# Designing a nanobody against molybdopterin synthase sulfur carrier subunit

The target, molybdopterin synthase sulfur carrier subunit: MKIELKFFASVREALGVASETVTVPDGVATVGDVRAWLRARGGAWADTLAEGRALRMACNHTMTDAGTRITEGCEVAFFPPVTGG

The starting nanobody, numbered sequentially along its chain: QVQLVESGGGLVQTGDSLRLSCAASGRTFSTSFMGWFRQAPGKERELVAAIIVAEDYPYYADFAKGRFTISRDNAKNMLYLRMSSLKPEDTAVYYCAATTSDDGFQEGSEDNYWGQGTQVTVSS

In silico complex, binder last:
């Protein structure tokens, strides 16, 4: 499955990458699976995408969570958290 | 310092459309995120939509998907929220917000700037 990755703001700066097209392996089915798969790259990826780190995720420009399923050609974005007020 | 002034709120009927405007002034070139939040009576303020300024990347809360569009006119320092298919549940005070923080809108942060709010009331 081919997807588009986007990284914004302090996440982009920490990773040194703004975007990437990837083919995810079999078994990567959700946004949370994508995050874990990227974390396995190690280094800055492991630190920046750490499971306990508060990050905002979007799928096709809609804020989402780790349980959201990915689809062929979707865009998955990672950026700093947003809280009200 | 960034100053934000909302306009365009009002009383509308279910199914109507409304466009909110936000005029930004001051050190606007320092903003990293801009967005719209709303607060209904008895509820916490919640994000509606935001733009990551450097990338011009809009994103939306799930309830806004397909109904609301955020946009920005950088030359005029304006932020807009076009709301369509309005429902009584959208009744709230809508706030324009900006942050100078590259870490997004963090609760209680001194980097966050808020307008005074504009009331949107959607009658059934």
């Amino acid at each position: 499955m081919k997807i588009e990755l986007k990284f914004f703001a302090s996440v982009r700066e920490a990773l040194g990458v703004a975007s990437e097209t990837v083919t995810v392996p079999d078994g990567v089915a959700t946004v949370g699976d994508v995050r874990a798969w990227l974390r396995a790259r190690g280094g800055a990826w492991a630190d920046t995408l750490a499971e306990g780190r508060a990050l905002r995720m979007a799928c096709n420009h809609t804020m989402t969570d780790a349980g959201t399923r990915i689809t062929e050609g979707c865009e998955v974005a990672f950026f700093p958290p947003v809280t009200g007020g | 310092q960034v100053q934000l002034v909302e306009s365009g709120g009002g009383l509308v009927q279910t199914g109507d459309s409304l466009r909110l405007s936000c005029a930004a002034s001051g050190r606007t070139f320092s903003t990293s995120f801009m967005g719209w939040f709303r607060q209904a009576p008895g509820k916490e303020r919640e994000l509606v939509a935001a733009i990551i300024v450097a990338e011009d990347y809009p994103y939306y809360a799930d309830f806004a998907k397909g109904r609301f569009t955020i946009s920005r006119d950088n030359a005029k320092n304006m932020l807009y929220l076009r709301m369509s298919s309005l429902k009584p549940e959208d009744t709230a005070v809508y706030y324009c917000a900006a942050t100078t923080s590259d870490d997004g809108f963090q609760e209680g942060s001194e980097d966050n700037y808020w307008g005074q709010g504009t009331q949107v009331t959607v009658s059934s």

Every structure and binding effect here is a computational prediction, not a measurement.

## 1. Phe33→Val

The binder's Phe33, in CDR1, rests against target Ala9 and Pro80. What does Phe33→Val mean for binding?

Predicted binding is reduced, and the candidate cannot be placed reliably on the target. Valine is probably too short to replace the ring.

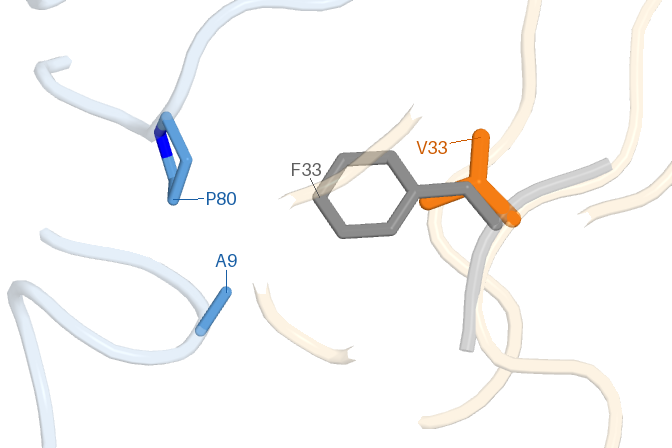
Phe33→Val, with the old side chain gray, the new one orange, and target Ala9 and Pro80 blue. These views use one predicted model apiece and draw its polar contacts as dashes; the text counts only contacts that most of the models share.

## 2. Tyr57→Leu

In CDR2, Tyr57 touches target Phe8, His61 and Ala77 and hydrogen-bonds to Glu75. Does Tyr57→Leu impair binding?

Yes, modelled binding is impaired, and no dependable complex emerges. Leucine offers neither an aromatic face nor a side-chain hydrogen-bond donor, and either loss could matter.

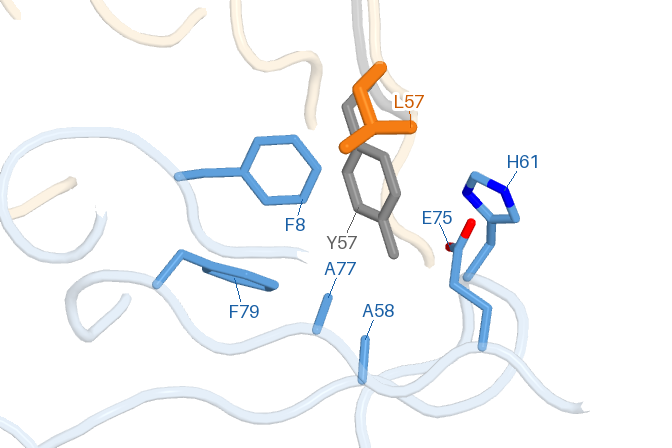
Tyr57→Leu overlaid on the earlier pose, with target Phe8, His61, Glu75 and Ala77.

## 3. Tyr57→Trp

Tyr57 still lies against target Phe8, His61 and Ala77, bonded to Glu75. Is the Tyr57→Trp candidate a stronger binder?

Yes, it is predicted to be stronger and becomes the best design so far. Tryptophan keeps those contacts and adds target Phe79. Its larger ring likely covers more of this aromatic patch while still donating a hydrogen bond.

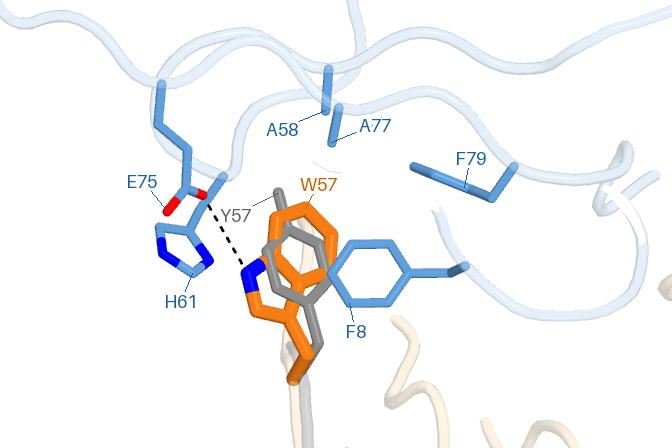
Tyr57→Trp among target Phe8, His61, Glu75, Ala77 and Phe79.

## 4. Phe33→Val alongside Trp57

With Trp57 in place, the binder's Phe33 contacts target Ala9. If Phe33→Val were made now, would binding suffer?

Yes, binding is expected to suffer, so Phe33 stays. Valine makes no lasting target contact. Although contacts appear elsewhere, binder Ile52 loses target Phe79 and binder Asp102 loses target Ala9, suggesting that the ring helps seat neighbouring loops.

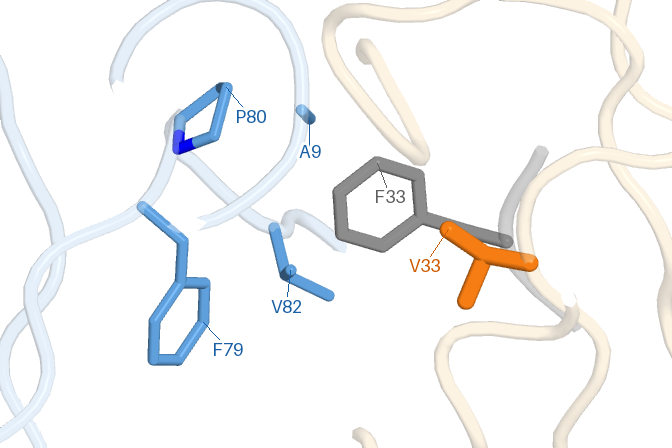
Phe33→Val near target Ala9, Phe79, Pro80 and Val82.

## 5. Phe105→Leu

In CDR3, Phe105 leans on target Val82, and its backbone hydrogen-bonds to Thr83. Is there any binding penalty from Phe105→Leu?

None; the prediction is a gain, and the mutation is kept. Leucine retains those contacts and pairs backbone to backbone with target Pro81 and Thr83, though Val82 loses touch with binder Leu47 and Tyr59. A smaller side chain may let the backbones align better.

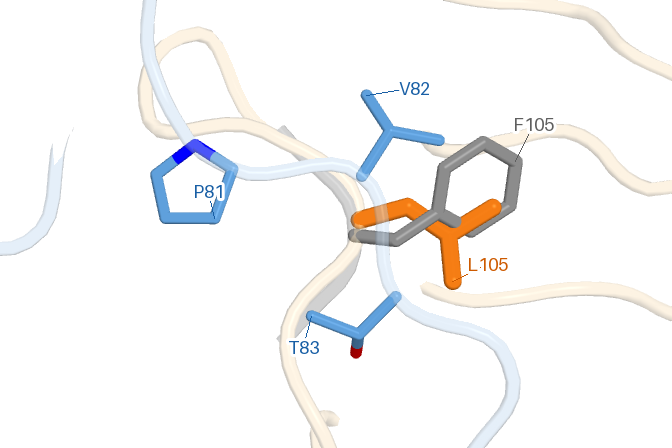
Phe105→Leu beside target Pro81, Val82 and Thr83.

## 6. Tyr59→Ser

Tyr59, in CDR2, contacts target His61, Met63 and Phe79. Does Tyr59→Ser help, hurt or make no difference?

It helps predicted binding and is carried forward. Serine touches only target Met63, but binder Leu47 regains target Val82, and binder Lys65 trades packing for hydrogen bonds to target Thr62 and the Asn60 backbone. Removing bulk may let the framework settle against the target.

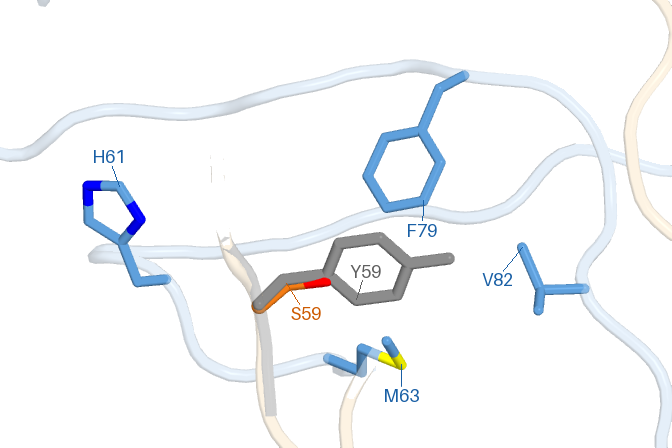
Tyr59→Ser with target His61, Met63, Phe79 and Val82.

## 7. Glu55→Trp

Glu55, in CDR2, sits against target Phe8 and forms a salt bridge with Arg12. What is the binding consequence of Glu55→Trp?

Computed binding is greatly reduced, with no convincing arrangement of the complex, so Glu55 stays. Losing the negative charge opposite the arginine is a likely cause.

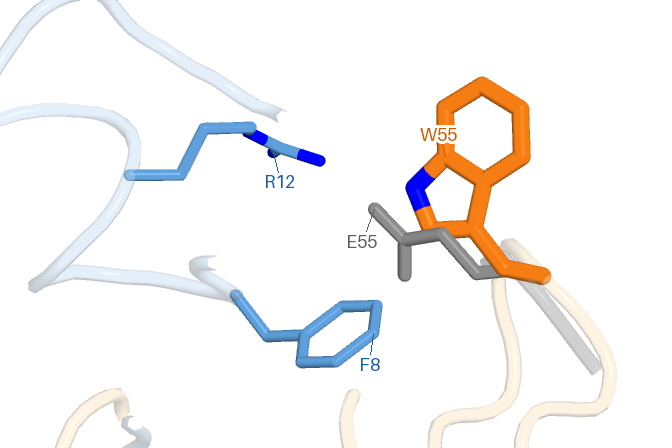
Tryptophan from Glu55→Trp laid onto the earlier pose, with target Phe8 and Arg12.

## 8. Glu55→His

Does Glu55→His, replacing the same partner of target Phe8 and Arg12, impair binding?

Yes, predicted binding is severely impaired, and the mutation is dropped. The binder's position is again uncertain. Histidine is smaller than tryptophan but also lacks a negative charge, which points toward the lost salt bridge.

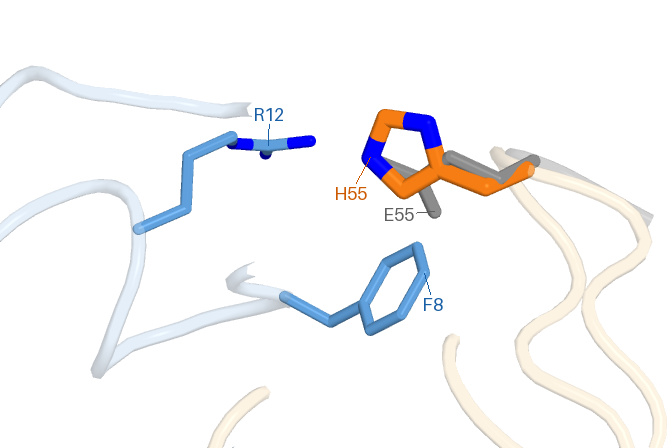
Glu55→His overlaid on the earlier pose, with target Phe8 and Arg12.

## 9. Gly104→Tyr

Gly104, in CDR3, only grazes target Pro80 and Pro81. Does Gly104→Tyr make a stronger binder?

No, it is predicted to be far weaker, and glycine stays. Tyrosine meets target Pro80, but binder Phe37, Arg45 and Asp102 lose their respective contacts with target Val82, Gly84 and Ala9. The ring may wedge the surfaces apart.

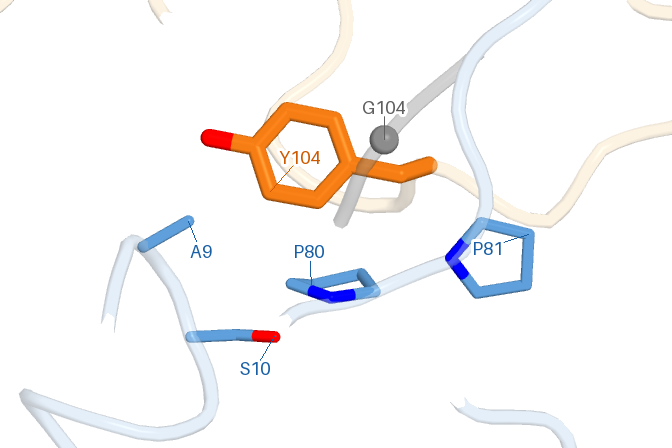
Gly104→Tyr near target Ala9, Ser10, Pro80 and Pro81.

## 10. Glu55→Thr

The binder's Glu55 still touches target Phe8 and pairs with Arg12. Would binding suffer with Glu55→Thr?

Yes, modelled binding suffers badly, and the candidate, lacking a reliable placement, is set aside. With small and large replacements faring alike, glutamate's charge and reach seem more important than bulk.

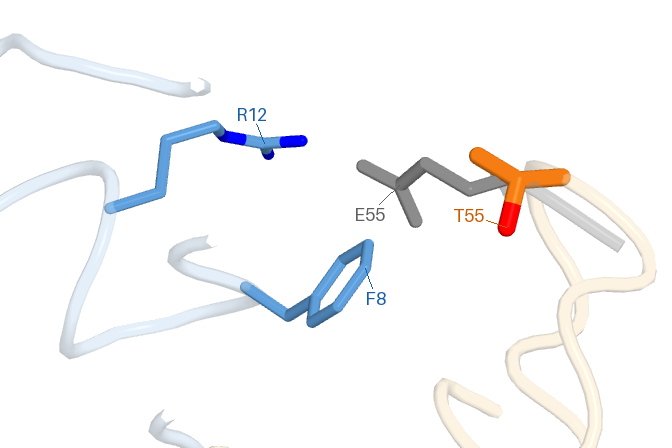
Glu55→Thr overlaid on the earlier pose, with target Phe8 and Arg12.

## 11. Gly104→Trp

The binder's Gly104 lightly brushes target Pro80 and Pro81. Does Gly104→Trp carry a binding penalty?

Yes, a large one is predicted, so glycine remains. Tryptophan contacts target Pro81 and Val82, while binder Phe33, Arg45 and Asp102 lose target Pro80, Gly84 and Ala9, respectively. The loop probably needs glycine's small size or backbone freedom.

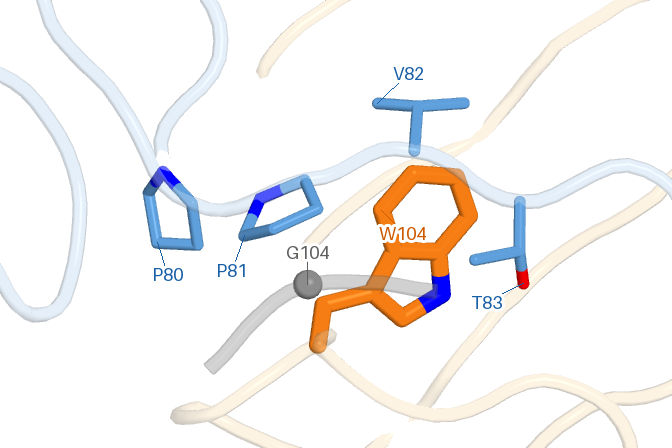
Gly104→Trp beside target Pro80, Pro81, Val82 and Thr83.

## 12. Asp102→Asn

Asp102, in CDR3, touches target Ala9 and hydrogen-bonds with Ser10 through both backbone and side chain. Is Asp102→Asn helpful, harmful or neutral?

It is about neutral in the prediction, so the best design so far keeps aspartate. Asparagine exchanges the side-chain bond to the target's Ser10 backbone for one to Glu13, apparently an even trade.

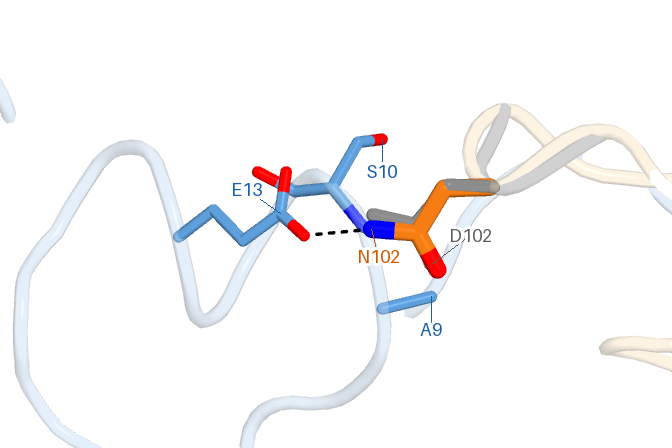
Asp102→Asn with target Ala9, Ser10 and Glu13.

## 13. Phe33→Tyr

The binder's Phe33 now nestles against target Ala9, Pro80 and Val82. How does Phe33→Tyr affect binding?

Predicted binding falls sharply, and Phe33 is retained. Tyrosine keeps target Ala9 and Val82 but loses Pro80. Its hydroxyl may be hard to fit or costly to bury in this nonpolar spot.

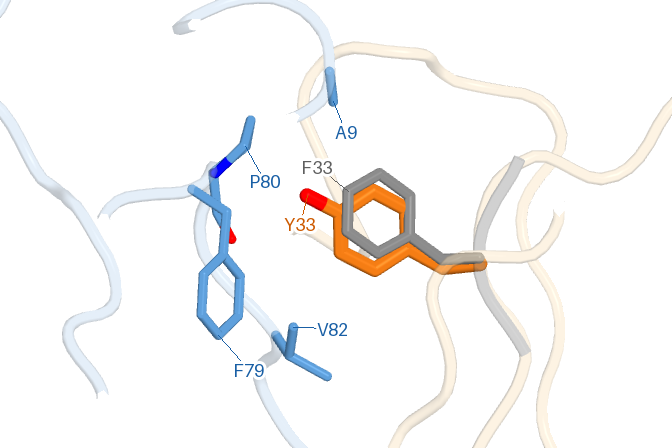
Phe33→Tyr among target Ala9, Phe79, Pro80 and Val82.

## 14. Ile52→Pro

Ile52, in CDR2, presses against target Phe8 and Phe79. Does Ile52→Pro impair binding?

Yes, computed binding is heavily impaired, so isoleucine stays. No trustworthy complex is found. Proline probably sacrifices hydrophobic packing and may also distort the backbone.

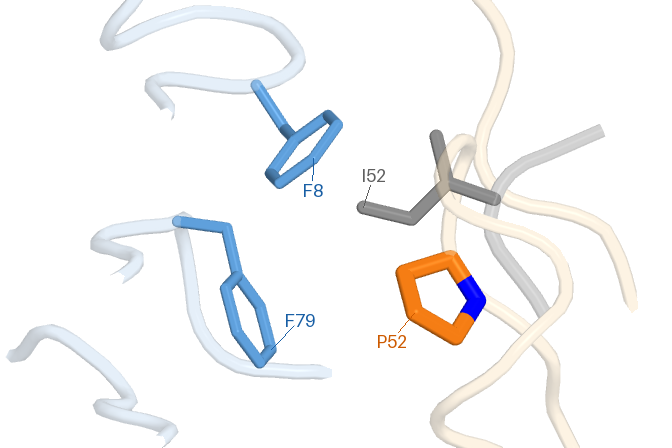
Ile52→Pro with target Phe8 and Phe79.

## 15. Pro58→Tyr

Pro58, in CDR2, rests on target His61 and hydrogen-bonds to it through the backbone. Is the Pro58→Tyr candidate a stronger binder?

No, it is expected to be weaker and is not kept. The hydrogen bond survives but the packing is lost, while binder Arg45, Trp57 and Ser59 gain contacts. Proline's fit and rigidity may be worth more than those additions.

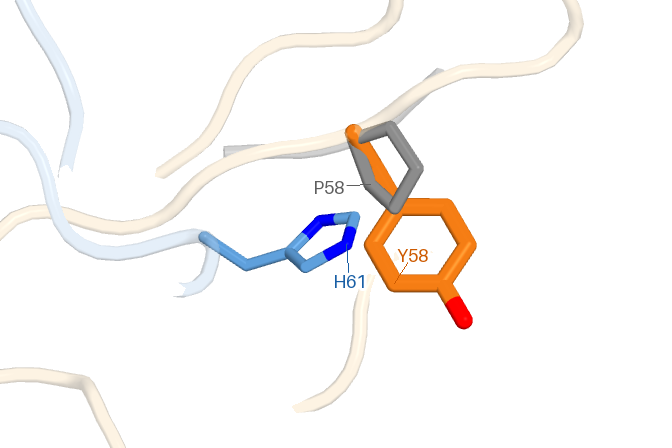
Pro58→Tyr beside target His61.

## 16. Asp103→Glu

Asp103, in CDR3, hydrogen-bonds to target Ser10. If Asp103→Glu were made, would binding suffer?

No, predicted binding holds roughly steady, and without a gain Asp103 stays. Glutamate also bonds to the serine, suggesting that either length of acidic side chain serves.

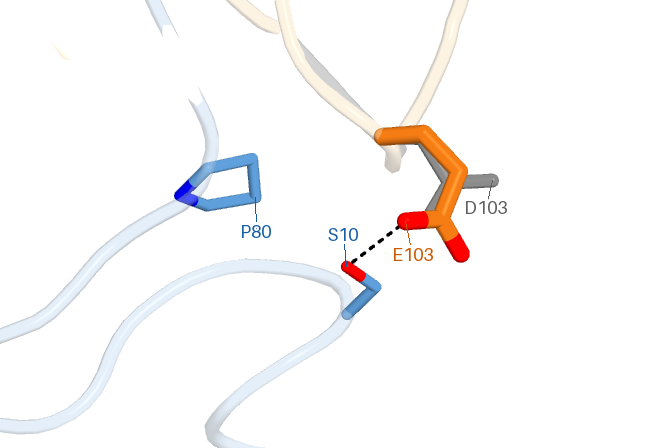
Asp103→Glu near target Ser10 and Pro80.

## 17. Ile52→Thr

The binder's Ile52 lies against the rings of target Phe8 and Phe79. Is there any binding penalty from Ile52→Thr?

Yes, the modelled penalty is large, and the mutation is discarded. How this candidate would sit is unclear. Threonine is branched like isoleucine but shorter and polar, likely a poor match for these rings.

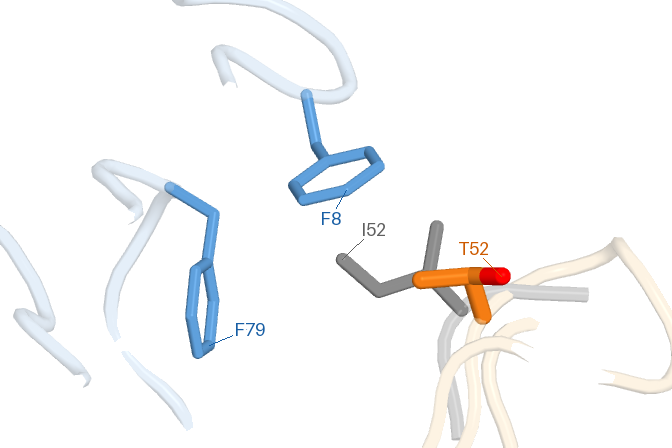
Ile52→Thr overlaid on the earlier pose, with target Phe8 and Phe79.

## The overall best design

The best design combines Tyr57→Trp, Tyr59→Ser and Phe105→Leu. It is predicted to bind far better than the starting nanobody, with a confidently modelled interface.

Its sequence: QVQLVESGGGLVQTGDSLRLSCAASGRTFSTSFMGWFRQAPGKERELVAAIIVAEDWPSYADFAKGRFTISRDNAKNMLYLRMSSLKPEDTAVYYCAATTSDDGLQEGSEDNYWGQGTQVTVSS

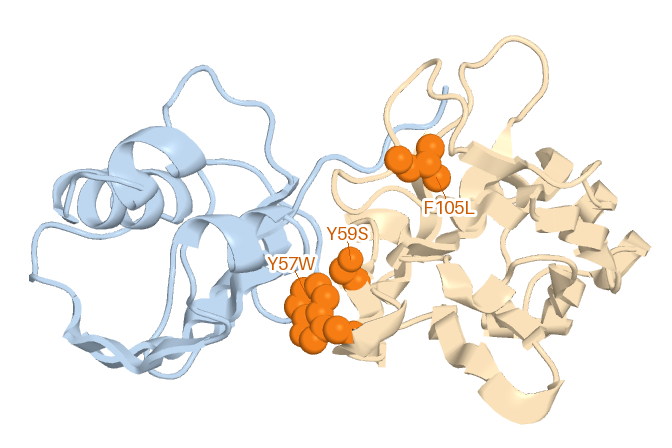
The final complex, with the target pale blue, the binder pale orange, and the changed side chains Trp57, Ser59 and Leu105 as orange spheres.

## What this target wants from a binder

Around the target's Phe8 and Phe79, the predictions favor hydrophobic Ile52 and a broad aromatic donor, Trp57, reaching target Glu75. Nearby, they favor acidic Glu55 opposite target Arg12, Pro58 against target His61, and nonpolar Phe33 against target Ala9 and Pro80.

Elsewhere they favor room for close approach. Small Ser59 accompanies framework hydrogen bonds to the target's Asn60–Met63 loop, while Gly104 and Leu105 suit backbone pairing with its tail. Binder positions 102 and 103 hydrogen-bond to target Ser10 and tolerate the conservative polar mutations tried.

On the binder, the predictions argue against removing the charge at 55, placing bulky rings at 58 or 104, using proline or threonine at 52, losing the ring at 33 or 57, or adding a hydroxyl to Phe33.